# A minibinder for a Brochothrix monooxygenase

Our target is a monooxygenase from Brochothrix, or possibly one domain of it. We approach it with a minibinder of 69 residues.

Here is the target: MTSYYVTHGTADFLSKYYIQHRRDGLFYLHGQHETMLLDNTGSKKSPFVGGTTYDIISTYGQLNIHDSVDSYIFSLSSEDELFLQELVRRIVSNTPEGLTYLAFGKRHHQTPFSLILGWENSQARVAFKKADYYHKLEKLLYDTPAGQLDYGIITNYNVSNPEIPHEKI

And here is the starting binder: DYDDFDFGNVPGKVFDLKVIFRRKGEKPMEAFPRVDAKDDPNKLKKVIEYYKKKAKKEGYDVEIRIKKR

Predicted starting complex, target first:
Amino acid sequence: MTSYYVTHGTADFLSKYYIQHRRDGLFYLHGQHETMLLDNTGSKKSPFVGGTTYDIISTYGQLNIHDSVDSYIFSLSSEDELFLQELVRRIVSNTPEGLTYLAFGKRHHQTPFSLILGWENSQARVAFKKADYYHKLEKLLYDTPAGQLDYGIITNYNVSNPEIPHEKI
Amino acid sequence: DYDDFDFGNVPGKVFDLKVIFRRKGEKPMEAFPRVDAKDDPNKLKKVIEYYKKKAKKEGYDVEIRIKKR
């Protein structure tokens, strides 16, 4: 009931799933090196074989075609987890101009957090990255707790519609 | 940085997979599943078998690469 799910692959692999199962809360996110499917439809089970499940802490808004999406993965100590949750709470309470979407979740019984932010344009996205609380958020991406995990990653995507195929070169 | 593991006996591990589907005359397609075997030590094997069966059913050759986290 309270989870969102993600999976990754090439655009042509994931487009088959998206076209067949298109519905509100399923998003096709095209990036420079890979594509991500985001299922925030309220499904009780992951639709993805080998996807990642995040227990929802908060969600906001709706992604639109061409929105710019930043996906953050945090791997933090226990004390930094509380600080991250406070920073995200501030975003929800004082929604930056141009924010269209937020999904924030935690892997069950594990350290990684996922934060997904959607922006109506690149100017709003850039303006957010100049804010003081963004600098605090960014610092958490580069902090490494004892027993270091292999991520702390920012990935940018655009919301797209694979039903309009691009011409081959 | 891919390691060989006993797929059925590594509980509590996370694996990143690259599943490559190939068919003559087509660009390869890829899935990038992540497998968390914490609650099911056989989950890696189950995911691998799923993609092998999917490839066979859909008429693709498949290559599966495993990256240790």

The site on the target runs from His8 and Thr10 to a helix carrying Asp12, Phe13 and Lys16. It also takes in the stretches from Val49 to Thr52, Arg107 to Gln110, and Gln148 to Tyr151. Every structure and binding effect we discuss is computed, and none is measured.

Each candidate carries mutations in the binder and is compared with its parent, the best design so far.

## Strand 3 and the neighboring loops

We begin with R34E+A37M. Binder Arg34 pairs its backbone with target Gly50 and sits near the like charge of target Arg107, while Ala37 has no lasting contact. In terms of binding the target, the pair presumably makes the binder superior to the parent. Glu34 keeps the backbone pairing, forms a salt bridge with Arg107, and packs and hydrogen-bonds with target Thr52. Met37 finds no partner, so turning repulsion into attraction is the likely explanation. This candidate becomes the parent.

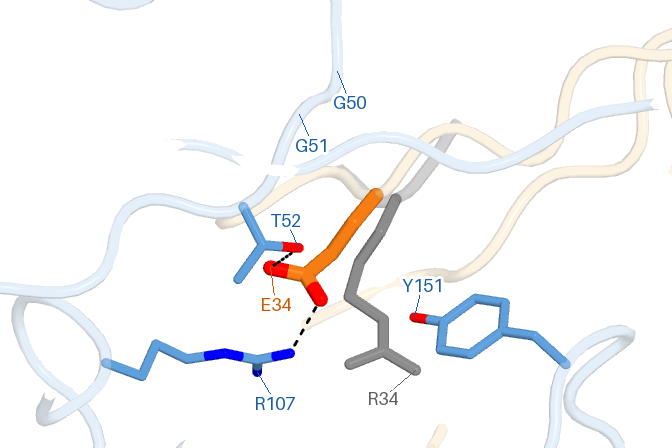
R34E near target Gly50, Thr52 and Arg107, with the old side chain gray, the new one orange and target residues blue. Throughout, dashed lines are the polar contacts of just the one model drawn; a bond that most other predictions lack is treated as absent in the text.

Next is M29Q+F32Y. Binder Met29 rests on target Asp12, Phe13 and Lys16. Phe32 pairs its backbone with target His8 and lies against His8, Gly9 and Asp150. With these mutations, predicted affinity stays about where it was. Gln29 trades packing on Lys16 for a hydrogen bond, and Tyr32 reproduces the old contacts. Both look like even exchanges, and we keep the parent.

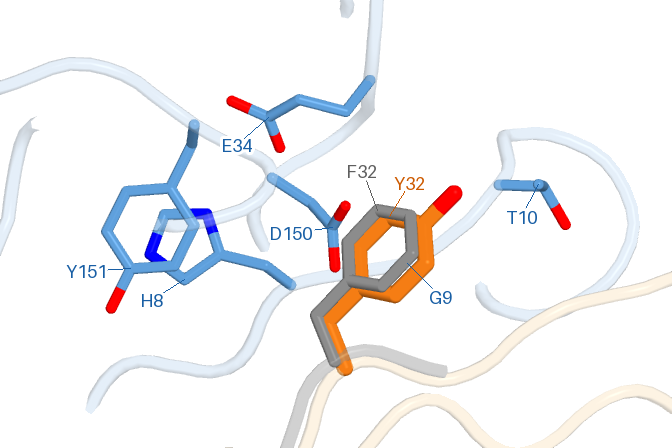
F32Y beside target His8, Gly9 and Asp150.

In K38L+Y60E, the old residues make only glancing contacts, binder Lys38 with target His109 and Tyr60 with target Lys16. Bearing these substitutions, the binder is predicted to bind far less strongly. Leu38 settles against His109, while Glu60 holds no contact, despite a charge that might suit lysine. These small changes do not explain so large a loss.

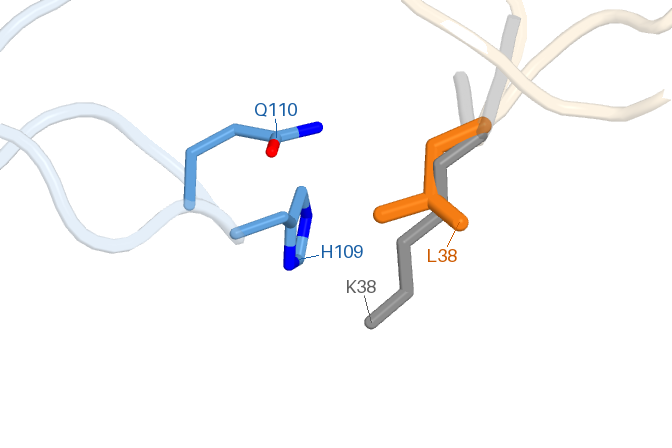
K38L next to target His109 and Gln110.

D39A+Y60D changes that tyrosine again, along with binder Asp39, which brushes target His108 and His109. Taken together, the mutations appear to disfavor binding strongly in the prediction. No reliable pose emerges, so we cannot describe new contacts. An acid at 60 is common to this candidate and the previous one, which is suggestive but does not isolate it.

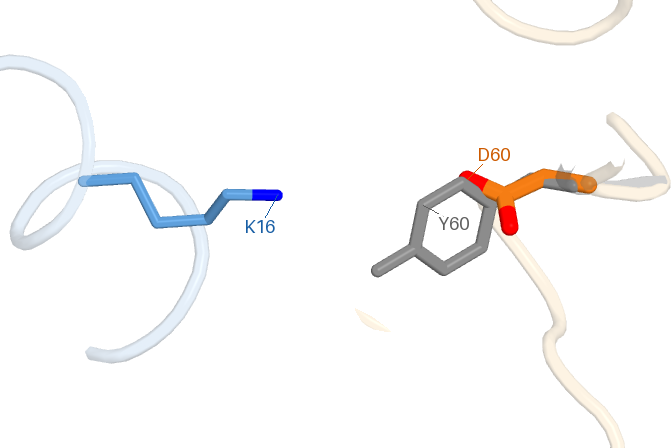
Y60D near target Lys16, with the variant laid onto the earlier design's pose.

Now consider E30Y+E34F. Binder Glu30 lies against target Thr10, hydrogen-bonding through the backbone, and Glu34 engages target Gly50, Thr52 and Arg107. The computed outcome is a large loss of binding. Tyr30 preserves the Thr10 contacts. Phe34 keeps the backbone pairing and packs on Thr52 and Arg107, but offers neither a salt bridge nor a side-chain hydrogen bond. Packing is probably a poor substitute here, though Tyr30 may contribute.

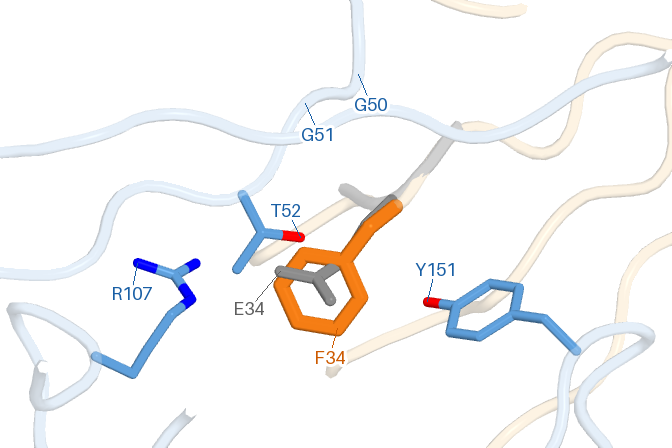
E34F among target Gly50, Thr52 and Arg107.

D16V+K27R alters binder Asp16, which leans on target Leu149, and Lys27, which grazes target Asp12. The pair makes predicted binding essentially no different. Val16 contacts target Tyr151 instead, and Arg27 has no lasting partner. Elsewhere, binder Arg69 reaches target Asp150 and binder Val47 leaves target Val49. The shifts may simply cancel, and the parent stands.

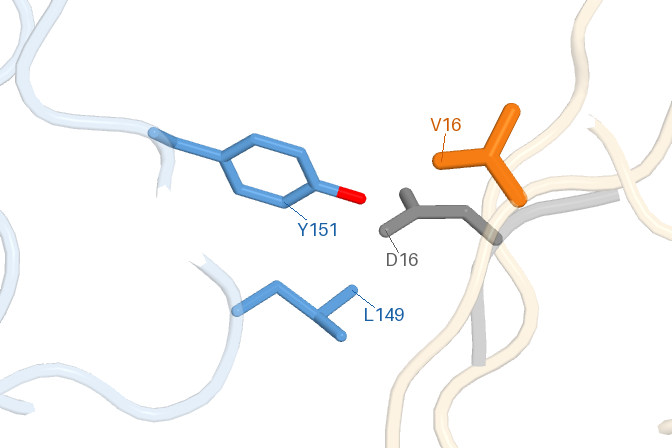
D16V near target Leu149 and Tyr151.

## Helix 1 and the strands beside it

We turn to E30M+K54Y. Binder Glu30 sits on target Thr10, and Lys54, in the helix, lies against target Phe13. In terms of binding, this candidate is presumably superior to the parent. Met30 and Tyr54 keep those same partners, while binder Tyr51 now reaches Phe13 and binder Asp39 hydrogen-bonds to target His109. A tyrosine ring may enclose Phe13 better than lysine does, and methionine removes an acid near target Asp12, but we cannot divide the credit. Both mutations go forward in the new parent.

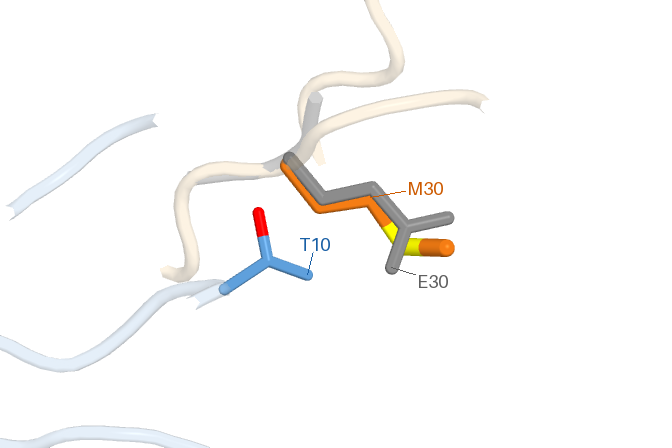
E30M against target Thr10.

Then comes D36W+Y50L. Binder Asp36 packs against target Arg107 in a salt bridge, and Tyr50 covers target Val49. With this pair, predicted affinity falls. Leu50 still meets Val49, and Trp36 lies on target Arg107 and Gln110, but the pose shifts and binder Asp39 loses its bond to target His109. A bulky ring in place of a small acid plausibly disturbs both the charge pairing and the fit.

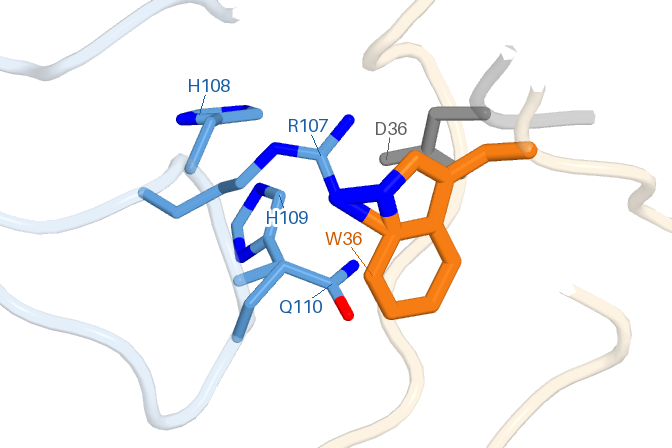
D36W beside target Arg107 and Gln110.

E34R+Y51N replaces binder Glu34, the partner of target Thr52 and Arg107, and Tyr51, which touches target Phe13 and Val49 and hydrogen-bonds to the Val49 backbone. Bearing these substitutions, the binder is expected to bind far less strongly. Arg34 touches target Tyr151 but again faces the positive Arg107, and Asn51 loses hold of the target. Binder Lys18 also loses its salt bridge to target Asp150. Repulsion and lost packing could each do harm.

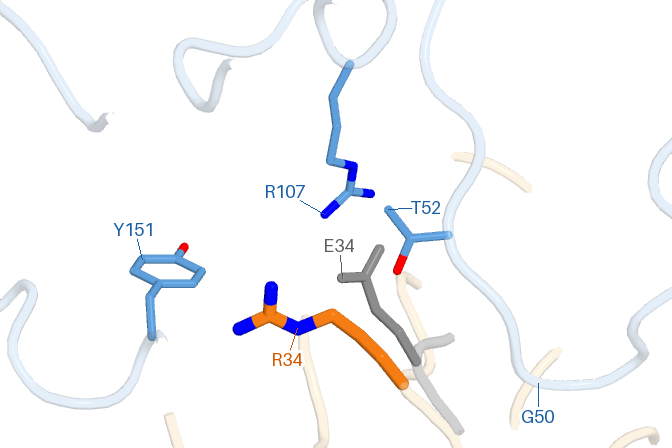
E34R near target Thr52, Arg107 and Tyr151.

M30H+F32H changes binder Met30, on target Thr10, and Phe32, on target His8, Gly9 and Asp150. Together, the histidines appear to disfavor binding in the model. The backbone hydrogen bonds survive, but His32 no longer reaches Asp150, and the bridge from binder Lys18 to Asp150 disappears. The smaller, more polar ring may support this corner less well than phenylalanine or tyrosine.

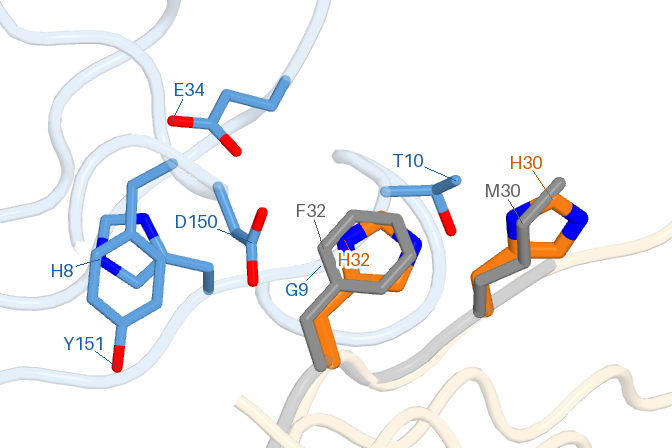
M30H and F32H along target His8, Gly9 and Thr10, with Asp150 nearby.

In F21K+P28K, we replace binder Phe21, which packs against target Phe13, and Pro28, which skims target Asp12. The predicted outcome is a large loss of binding. Lys28 gains a salt bridge with Asp12, but Lys21 makes no lasting contact and binder Met29 comes away from target Lys16. An exposed ion pair probably cannot repay the lost aromatic packing, and removing proline may also loosen the loop.

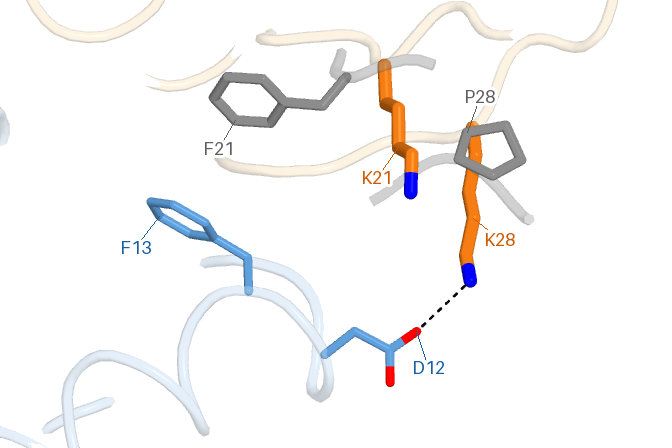
F21K and P28K beside target Asp12 and Phe13.

## Around target Asp150, Phe13 and Thr10

M30N+R69W changes binder Met30, on target Thr10, and Arg69, which sits near the like charge of target Arg107. The pair makes predicted binding much weaker. Asn30 retains the Thr10 contacts, and Trp69 spreads over target Arg107, Pro112 and Leu149. However, binder Asp36 loses its bridge to Arg107, and Lys67 replaces Lys18 as the binder's partner for target Asp150. The tryptophan may disrupt useful charge pairs, although Asn30 could share responsibility.

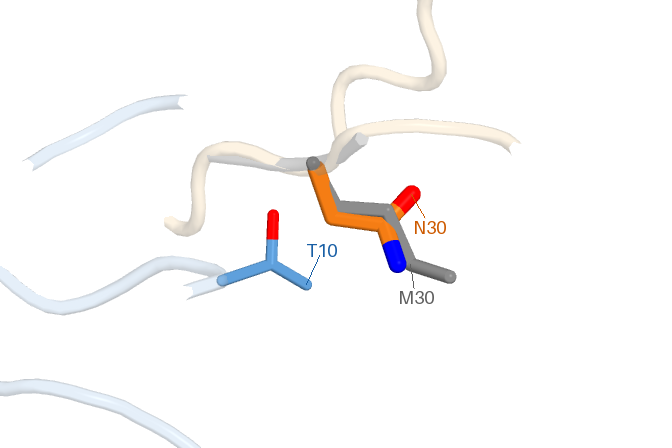
M30N against target Thr10.

K18V+Y60E tests binder Lys18, which packs and forms a salt bridge with target Asp150, alongside Tyr60, at the fringe of target Lys16. In terms of binding, the result is presumably inferior to the parent. Val18 makes no lasting contact, and Glu60 only grazes Lys16. Binder Phe32 also leaves Asp150, and binder Tyr51 leaves target Phe13. Losing the bridge is a plausible cause, but the acid at 60 confounds it.

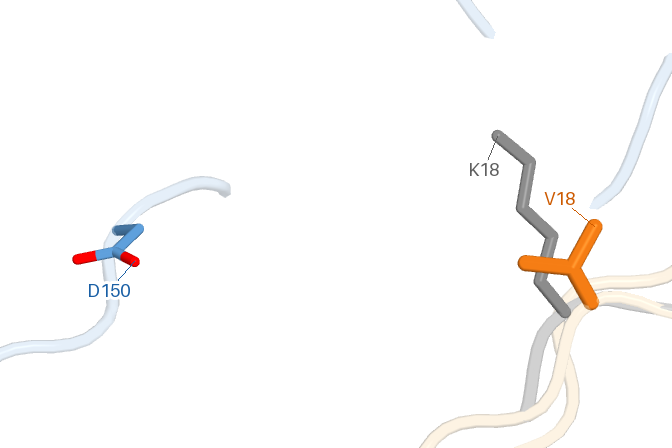
K18V near target Asp150.

For M29V+Y54K, recall that binder Met29 spans target Asp12, Phe13 and Lys16, while Tyr54 rests on Phe13. With these mutations, computed affinity falls sharply. Val29 no longer reaches Lys16, Lys54 still touches Phe13, and binder Lys18 loses its bridge to target Asp150. This fits a preference for length at 29 and a ring at 54, without separating the two.

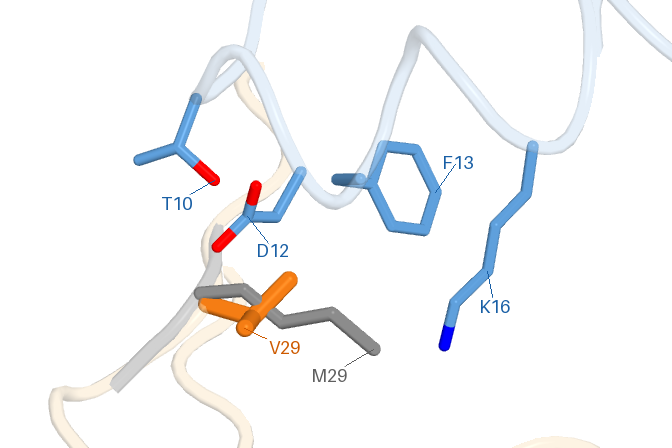
M29V beside target Asp12, Phe13 and Lys16.

F32H+D36Q revisits binder Phe32, against target His8, Gly9 and Asp150, and Asp36, paired with target Arg107. Bearing these substitutions, the binder is predicted to bind less strongly. Neutral Gln36 only brushes target Arg107 and His108. His32 again loses Asp150, and the binder's Lys18 bridge again goes with it. That repetition suggests the larger ring helps organize this corner, though the missing charge at 36 may matter too.

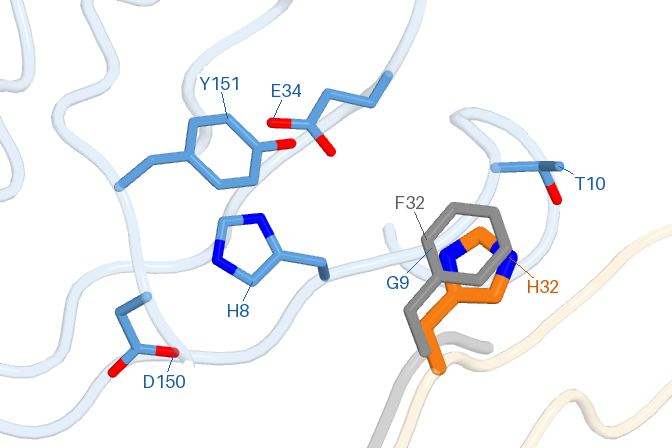
F32H near target His8, Gly9 and Asp150.

Y54D+R69Y replaces binder Tyr54, on target Phe13, and Arg69, near target Arg107. Taken together, the mutations appear strongly unfavorable for predicted binding. Tyr69 finds target Gln148, but Asp54 has no lasting contact and binder Tyr51 slips off Phe13. A short acid is probably poor cover for an aromatic ring. As with tryptophan at 69, binder Asp36 also loses its bridge to Arg107.

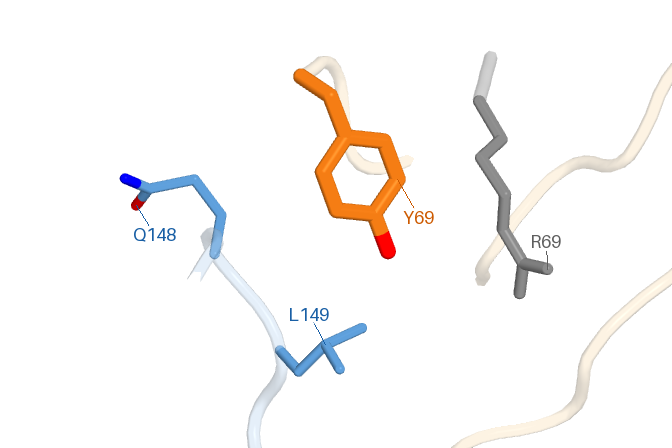
R69Y near target Gln148 and Leu149, with the old binder laid onto the new pose.

Next, Y51I+K67R changes binder Tyr51, which spans target Phe13 and Val49, and Lys67, which skims target Gln148. The modelled outcome is a large loss of binding. Arg67 behaves much like the lysine, whereas Ile51 holds no contact and binder Asp39 loses its bond to target His109. Like asparagine, isoleucine lacks tyrosine's reach and hydroxyl, so hydrophobicity alone seems insufficient at 51.

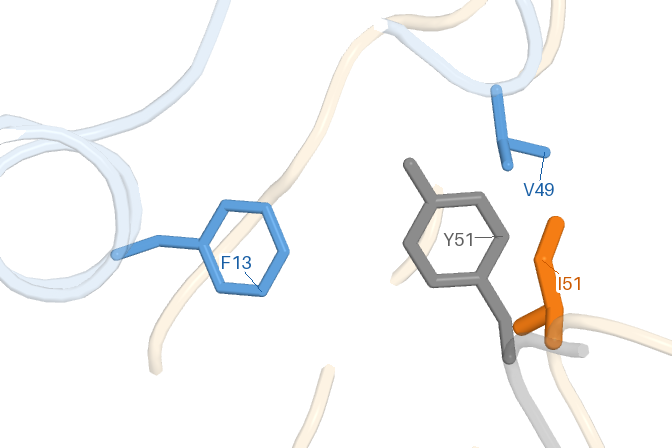
Y51I near target Phe13 and Val49.

M29Q+I48V returns to binder Met29, on target Asp12, Phe13 and Lys16, and adds Ile48, which has no lasting target contact. The pair makes predicted binding about the same. Gln29 again packs on Asp12 and Phe13 and hydrogen-bonds to Lys16, as binder Tyr60 now does too. Val48 stays out of the interface. Glutamine seems long enough to stand in for methionine, but the parent remains.

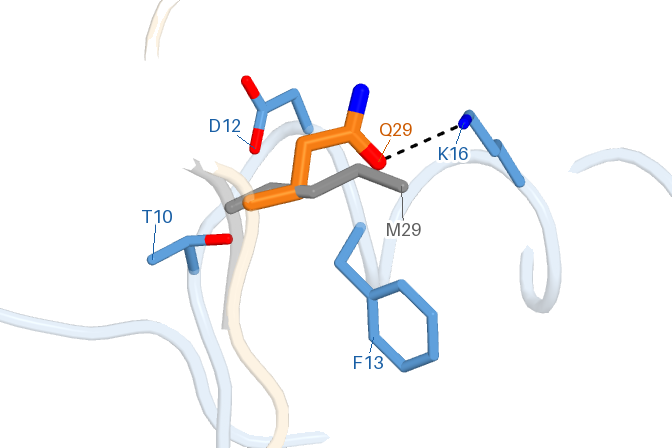
M29Q beside target Asp12, Phe13 and Lys16.

D16L+M30L changes binder Asp16, on target Leu149, and Met30, on target Thr10. In terms of binding, this candidate is presumably inferior to the parent. Leu16 contacts target Gln148 and Leu149, and Leu30 keeps the Thr10 contacts. Yet binder Lys67 takes over the bridge to target Asp150 from Lys18, and binder Glu34 stops packing on target Thr52. These indirect changes may matter, but the contacts give no clear cause.

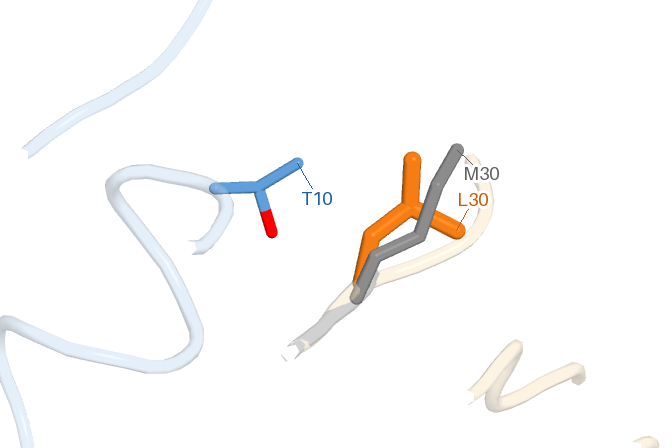
M30L against target Thr10.

## The interface as a whole

The best design is the parent produced by E30M+K54Y, which also inherits R34E+A37M. It is predicted to bind far better than the start, with a confidently modelled interface.

Its sequence is: DYDDFDFGNVPGKVFDLKVIFRRKGEKPMMAFPEVDMKDDPNKLKKVIEYYKKYAKKEGYDVEIRIKKR

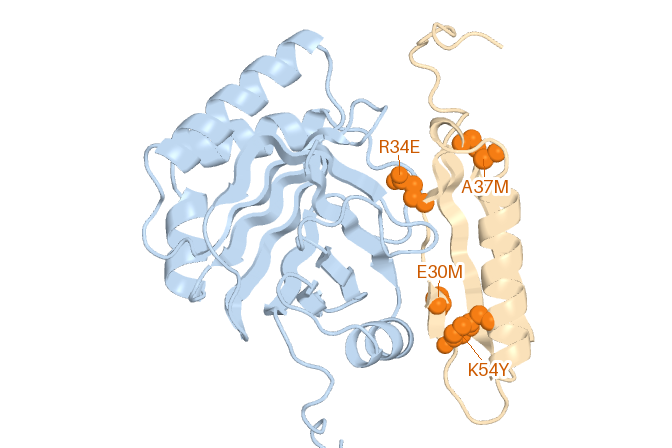
The final complex, with the target pale blue, the binder pale orange and the side chains that differ from the start as orange spheres.

So what does this target want? Since mutations came in pairs, our answers for single positions are inferences. The predictions favor a binder whose backbone at 30, 32 and 34 pairs with target Thr10, His8 and Gly50. They favor aromatic residues at binder positions 21, 51 and 54 around target Phe13, with Tyr51 also bonding to the target's Val49 backbone. Binder position 29 suits a long methionine or glutamine, and 32 suits phenylalanine or tyrosine. Methionine at 30 belongs to the best design, though the contacts do not show why it would be preferred.

For charge, the predictions favor binder acids at 34 and 36 facing target Arg107, and lysine at 18 facing target Asp150. They argue against arginine at 34, histidine at 32, acids at 60, aromatics at 69, and small or charged replacements for the rings around Phe13. Above all, they disfavor buying extra packing at the cost of the salt bridges to Arg107.